Designing an antibody Fv against Hfq

The target is Hfq, a bacterial RNA-binding protein, here from Acidobacteriota. The site spans a largely hydrophobic patch of strands and an adjoining loop rich in basic residues.

Target sequence: MNIQDEFLNNARKDKTILAVFFTNGKKIIGKIKNFDRFTILLELANKQEQLVFKHAISSMTPAKYMKQRQHFPLD

Starting Fv: VH: EVQLQQSGPELVKPGASVKISCKASGYDITDFYANWVKQSHGKSLEWIGDILLAVNDISYNQKFKARATLTVDKSSSTAYMELRSLTSEDSAVYYCVKEDVPGPDGSLEEVWGTGTTVTVSS VL: DIVMTQSPASLAVSLGQRATISCRASKSLLYRGNNYLHWYQQKPGQPPKLLIYLASNLASGVPVRFSGSGSGTDFTLNIHPVEEEDVATYYCQHVLHDPWTFGSGTKLEIK

Here is the predicted structure of the unmutated complex.
């Protein structure tokens, strides 16, 4: 099981609002719209999109530990 | 130091509205959740809702959703909570709370405002 | 809504002794390895202050004499040794899903 893909898929499906921390110390808050092996496409405010490269990311965390989740059969 | 200065006490009549301000200093107010919490005298705390302007995320406790409106004005660095159709049950102290994004190590920090007392009198 | 039940409602403890405050959730707060529960301290005339996040982690600046434990539905806040400055009301809060509900509080006094 790929922990990275599991995390990214869960965050995308749940529409989790993430804080993305970069290795240069900057932070972007957004939702995962899609991703591939090397990149993540983030949706920001006003439906703005930003492509970020995974190698520039140090960590990601939900912007708030829990928000109400949509009902799913297995959650 | 991060501080949240709230507007002063309000004495209002049933049926009226109140709009409480929460002025933030020391950070960009659009990048953090602002939560609102009610504390009735002799009772526990109730979460009213939160707003994160950076991604246009606004959520309400269903108990308050019909009567509450949360906004943030970036230019004045101020969060607002408006509560309408007031009854005596709304007499309480209301707090705004800055909720930091969890740090890279998972740590959580919060800053609470000074509180605003609302008294609804007949 | 998840109901949070605290006990006792009030507690009197001698200086230097241990205070134990219980919090029970009507539904498990354990999700993907974390227990989504916070503890707050509210001294008279002040807003609440975060003490413990995610059941057992000390918030910044909180003395190590405060500790949190428990999992699932049953949680405990311990204060040892109790000091005069600990006179306050203590609240638990679940943060699993909205609405994030609080317990009714436990008032700690020095006897």
């Amino acid at each position: 099981m790929n922990i990275q893909d599991e995390f990214l898929n869960n965050a995308r499906k749940d529409k989790t609002i993430l804080a993305v921390f970069f290795t240069n110390g900057k932070k972007i808050i957004g939702k995962i719209k899609n991703f591939d092996r090397f990149t993540i496409l983030l949706e920001l405010a006003n439906k703005q999109e930003q492509l970020v490269f995974k190698h520039a990311i140090s960590s990601m965390t939900p912007a708030k530990y829990m928000k109400q989740r949509q009902h799913f059969p297995l959650d | 130091e991060v501080q949240l200065q709230q507007s002063g006490p309000e004495l209002v009549k049933p049926g009226a509205s109140v709009k409480i301000s929460c002025k933030a200093s020391g950070y960009d107010i659009t990048d953090f959740y602002a939560n609102w919490v009610k504390q009735s005298h002799g009772k526990s705390l109730e979460w009213i809702g939160d707003i994160l302007l950076a991604v246009n995320d606004i959520s309400y406790n269903q108990k308050f959703k019909a009567r509450a409106t949360l906004t943030v004005d970036k230019s004045s660095s101020t969060a607002y909570m408006e509560l309408r159709s007031l009854t005596s049950e709304d007499s309480a102290v209301y707090y705004c709370v800055k909720e930091d994004v969890p740090g890279p190590d998972g740590s959580l920090e919060e800053v609470w405002g000074t509180g605003t007392t609302v008294t609804v009198s007949s | 809504d998840i109901v949070m039940t605290q006990s006792p409602a009030s507690l009197a403890v001698s200086l230097g002794q241990r205070a134990t405050i219980s919090c029970r959730a009507s539904k498990s707060l354990l999700y993907r390895g974390n227990n989504y529960l916070h503890w707050y301290q509210q001294k008279p005339g002040q807003p609440p202050k975060l003490l413990i996040y995610l059941a057992s982690n000390l918030a910044s600046g909180v003395p190590v004499r405060f500790s949190g434990s428990g999992s699932g539905t049953d949680f405990t806040l311990n204060i040892h040794p109790v000091e005069e400055e600990d006179v306050a009301t203590y609240y638990c809060q679940h943060v699993l899903h909205d609405p994030w509900t609080f317990g009714s509080g436990t008032k700690l006094e020095i006897k």

All structures and outcomes here are computed predictions, not assay measurements. Binder residues carry HC (heavy chain) or LC (light chain), and unprefixed residues belong to Hfq. Numbering is sequential along each chain. Each step modifies the current lead, initially the starting Fv.

Problem: In CDR-H3, HC E99I replaces a salt bridge partner of K64, and HC V101I enlarges a residue resting on A19, F21 and A63. Is this variant a poorer predicted binder than the current lead?

Solution: No, an equivalent one, so the lead stays. HC I99 has no steady contact, and HC I101 meets I29 and A63. New light-chain packing against Y65 and M66 may offset the lost bridge.

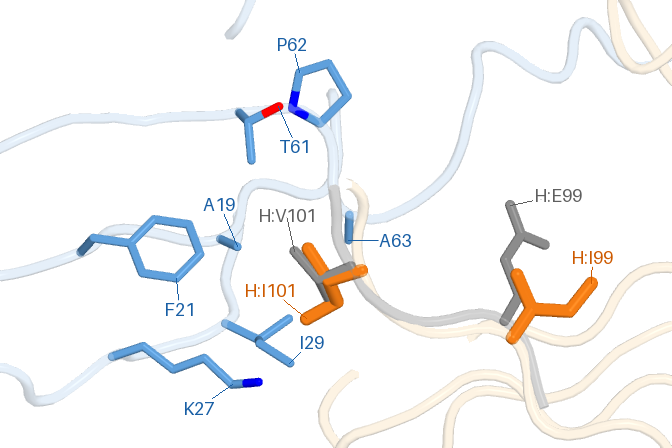
HC V101I and E99I near A19, F21, I29 and A63, with old side chains gray, new ones orange and target residues blue. Throughout, dashed lines are the polar contacts of just the one model drawn; the text follows the consensus of the predictions, so the two can differ.

Problem: HC P102L alters a CDR-H3 contact with A63 and Y65, while LC D98N changes a CDR-L3 residue with no steady partner. What is the predicted effect on binding?

Solution: None, and neither is kept. HC L102 only grazes F21, T61 and Y65, and LC N98 brushes Q70, suggesting the proline's packing is dispensable here.

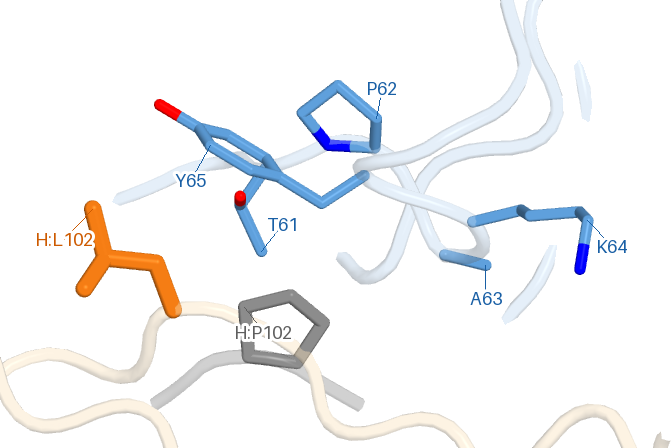
HC P102L beside T61, A63 and Y65.

Problem: HC Y33N replaces a CDR-H1 ring lying against A63, K64 and K67, and HC P102G removes the proline touching A63 and Y65. Would you keep this variant or drop it?

Solution: Either way; predicted binding holds level, and the lead stays. Neither new residue makes steady contact, but the Fv shifts, and gains such as a salt bridge from HC D31 to K27 may compensate.

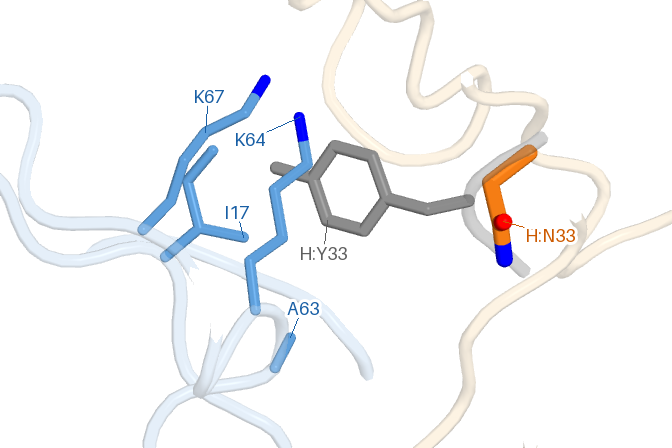
HC Y33N near A63, K64 and K67.

Problem: HC E99D shortens the acid paired with K64, and LC D98Q neutralizes a residue without steady contacts. Is the variant expected to bind more poorly?

Solution: No, about equally, so it is set aside. HC D99 bridges both K64 and K67, while LC Q98 stays idle. The Fv moves and loses contacts with Y65, perhaps cancelling the benefit.

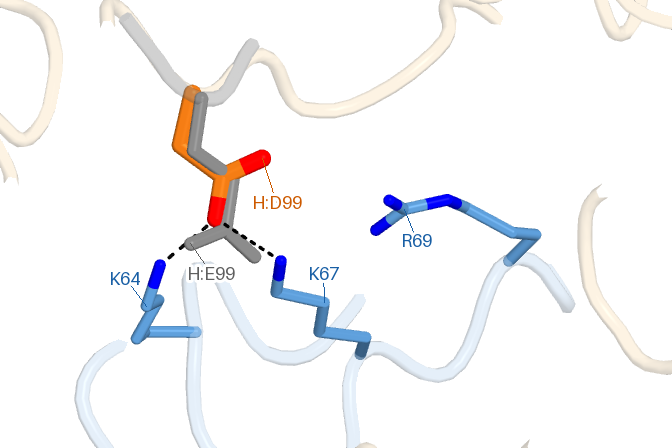
HC E99D with K64, K67 and R69.

Problem: HC S107G trims a CDR-H3 residue grazing Y65. LC Y31W replaces a CDR-L1 tyrosine that touches M66 and hydrogen-bonds to R69. What word describes the modelled change in binding?

Solution: None, so the lead stands. HC G107 has no steady partner, and LC W31 settles against F72, apparently an even trade for the tyrosine's contacts.

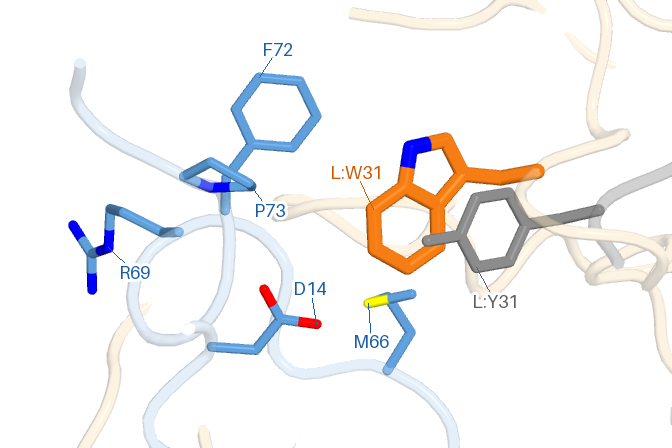
LC Y31W near M66, R69 and F72.

Problem: In CDR-H2, HC D57E lengthens an acid touching I17 and bridging K67, and HC S59D replaces a hydrogen bond partner of K67. Keep or drop?

Solution: Either way; computed binding doesn't shift, and neither is adopted. HC E57 still touches I17 but bridges K31, while HC D59 pairs with K67 and R69. These bridges may do little more than repay the cost of shedding water.

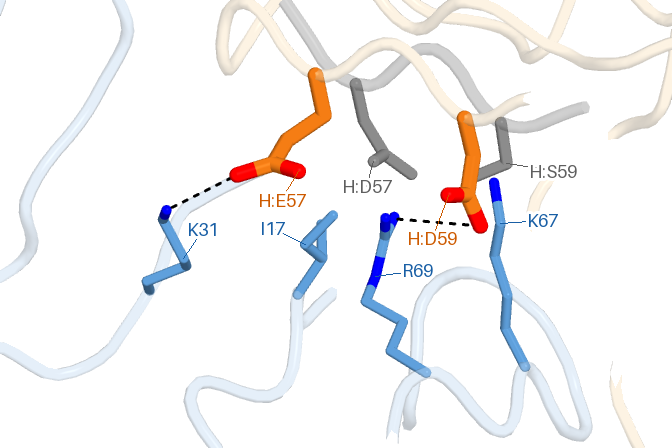
HC D57E and S59D among I17, K31, K67 and R69.

Problem: In CDR-H1, HC D31L replaces an acid grazing I29, and HC Y33D replaces the ring against A63, K64 and K67. Is this a poorer predicted binder?

Solution: No, a better one, and it becomes the current lead. The Fv repositions, with HC L31 against I29, its backbone bonded to K27, and HC D33 against K64. HC L52 also reaches I29, and HC D50 bridges R69. Leucine plausibly suits the hydrophobic patch and aspartate the basic loop, though their contributions cannot be separated.

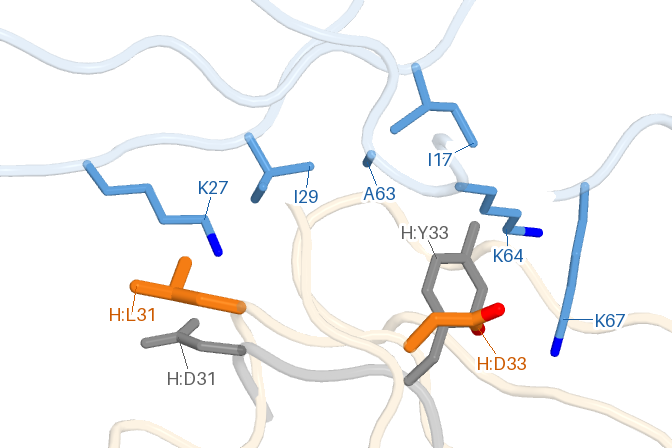
HC Y33D and D31L near K27, I29, K64 and K67.

Problem: HC P102G removes a proline now resting on Y65, and LC H97Y changes a CDR-L3 residue touching Q70. What happens to predicted binding?

Solution: Improvement, and a large one, making this the current lead. LC Y97 lies against both Q70 and F72, HC G102 skims F21, and HC D33 gains salt bridges to K64 and K67. The larger ring may anchor the loop's far end while glycine lets CDR-H3 relax, but neither is tested alone.

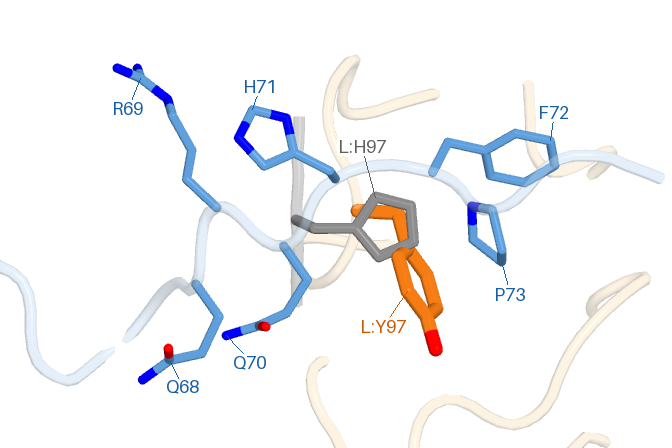
LC H97Y beside Q70 and F72.

Problem: HC D33Y replaces the acid bridging K64 and K67, and HC G106L changes a CDR-H3 glycine whose backbone bonds to Y65. Would you keep or drop the pair?

Solution: Drop it; predicted binding suffers badly. HC Y33 touches A63 and K64 but cannot form salt bridges, and HC L106 has no steady contact. The lost charge is a likely cause, although leucine may also strain CDR-H3.

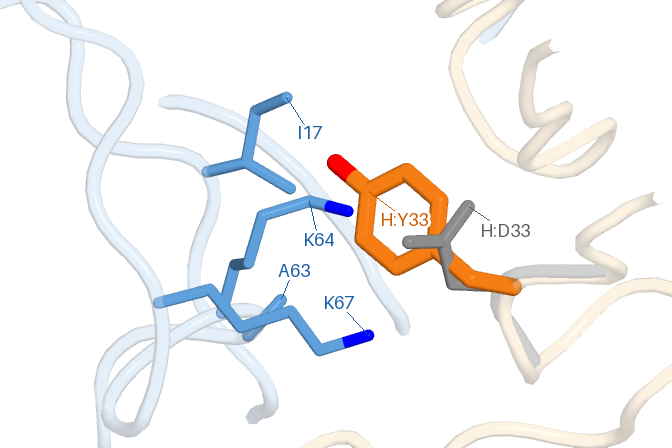
HC D33Y near A63, K64 and K67.

Problem: HC G102R replaces the glycine skimming F21. LC Y36H changes a CDR-L1 tyrosine that lies along M66, K67 and Q68 and hydrogen-bonds to Q68. Is the variant a poorer binder in the model?

Solution: Yes, far poorer, and it is discarded. HC R102 still only skims F21, LC H36 retains just Q68, and HC D33 loses its bridges. The smaller ring may support the loop less well, and arginine may be unwelcome near so basic a surface.

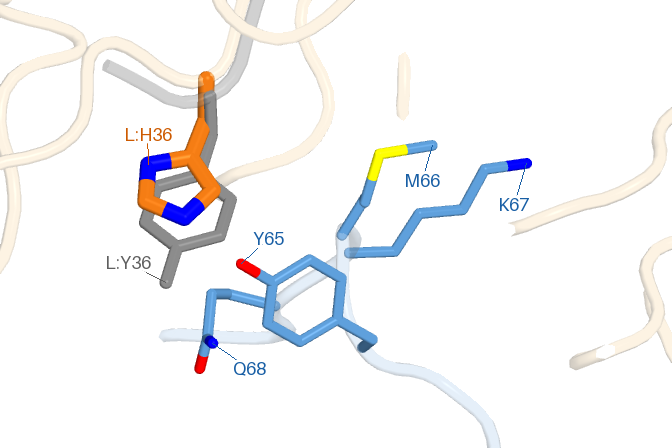
LC Y36H alongside M66, K67 and Q68.

Problem: HC D50W replaces the CDR-H2 acid bridging K64, K67 and R69. LC V95T alters a CDR-L3 residue that touches K67 and pairs backbones with Q68. Which word sums up the predicted effect?

Solution: Decline, a steep one, so the lead stays. HC W50 lies against I17, K64 and K67, while LC T95 keeps the Q68 pairing and bonds to the M66 backbone. Packing apparently cannot replace the lost charge pairing.

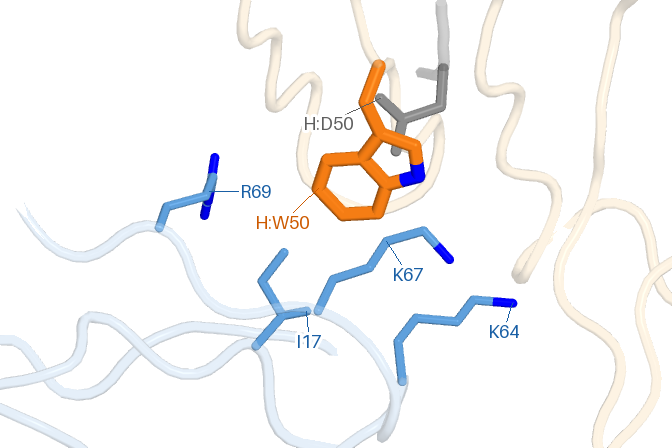
HC D50W among I17, K64, K67 and R69.

Problem: HC D33E lengthens the acid bridging K64 and K67. LC H38L replaces a histidine that touches M66 and hydrogen-bonds to its backbone. Keep it or drop it?

Solution: Drop it; modelled binding suffers. HC E33 preserves the bridges, but LC L38 only brushes M66. Leucine's side chain cannot hydrogen-bond, which makes it the likelier cause.

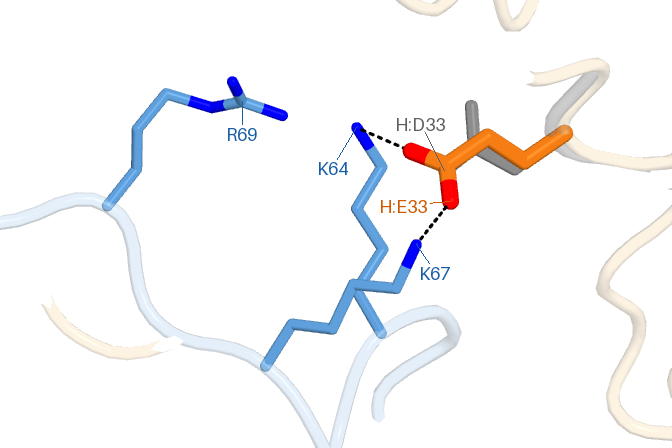
HC D33E with K64, K67 and R69.

Problem: HC D50N neutralizes the partner of K64, K67 and R69, and LC Y31M replaces a ring now against Q68 and Q70. Is predicted binding poorer?

Solution: Yes, much poorer, and the lead stands. HC N50 only grazes K64 and R69, and LC M31 keeps just Q70. Asparagine is about aspartate's size, which points to charge as important, though the lost ring may contribute.

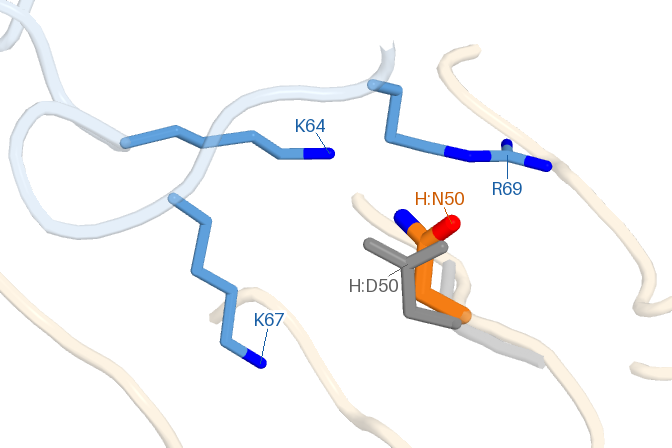
HC D50N with K64, K67 and R69.

Problem: LC Y36D replaces the tyrosine along M66, K67 and Q68, and LC V95L enlarges the residue touching K67 and backbone-paired with Q68. What is the computed consequence for binding?

Solution: Decline, again large, so both are rejected. LC D36 makes only glancing contact with M66 and Q68, and LC L95 meets M66 but loses the backbone pairing. This stretch seems to need a close fit more than another acid.

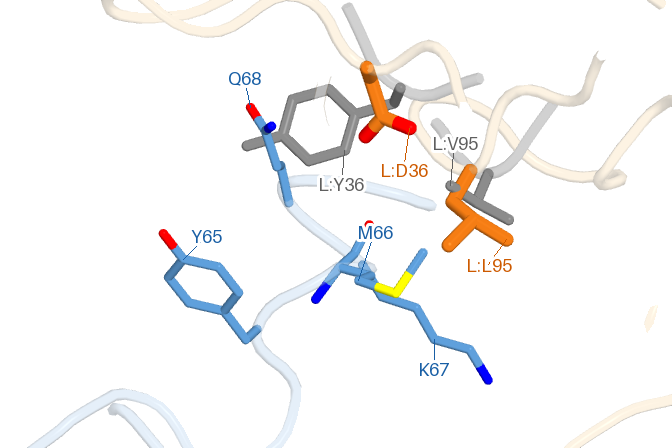
LC V95L and Y36D beside M66, K67 and Q68.

Problem: HC S107W enlarges the serine grazing Y65, and LC Y36T shrinks the tyrosine along M66, K67 and Q68. Would you keep this variant?

Solution: Drop it; predicted binding falls sharply. HC W107 merely brushes T61, LC T36 has no steady contact, and the Fv shifts as HC D33 loses its bridges. Every variant replacing LC Y36 fares badly, suggesting it braces the loop, although each carries another substitution.

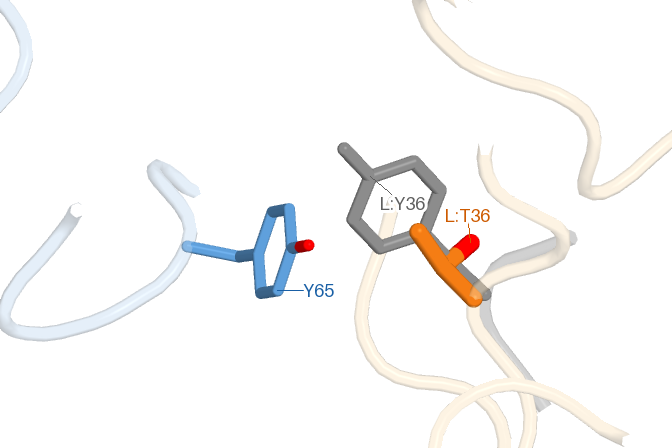
LC Y36T near Y65, with the old binder overlaid on the new pose.

The best design carries HC D31L, Y33D and P102G with LC H97Y. Its interface is confidently modelled, and it is predicted to bind far better than the starting Fv.

Final Fv: VH: EVQLQQSGPELVKPGASVKISCKASGYDITLFDANWVKQSHGKSLEWIGDILLAVNDISYNQKFKARATLTVDKSSSTAYMELRSLTSEDSAVYYCVKEDVGGPDGSLEEVWGTGTTVTVSS VL: DIVMTQSPASLAVSLGQRATISCRASKSLLYRGNNYLHWYQQKPGQPPKLLIYLASNLASGVPVRFSGSGSGTDFTLNIHPVEEEDVATYYCQHVLYDPWTFGSGTKLEIK

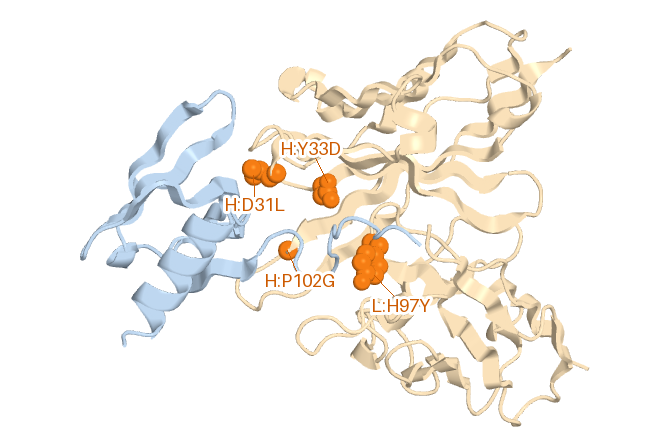
The final complex, with Hfq pale blue, the Fv pale orange and side chains that differ from the start as orange spheres.

Against this target, the predictions favor acids at HC 33 and HC 50, facing K64, K67 and R69. They favor hydrophobic side chains over the strand patch, with HC L31, L52 and V55 at I29 and HC V101 at A19 and F21. Along the loop they favor tyrosine at LC 36, a hydrogen-bonding histidine at LC 38, backbone pairing between CDR-L3 and both Q68 and Q70, and tyrosine at LC 97 reaching F72. Because substitutions come in pairs, each preference is an inference. The predictions argue against neutralizing those acids, shrinking LC Y36 or putting bulky residues at the final design's HC G102, G106 and S107, and extra salt bridges do not guarantee a gain.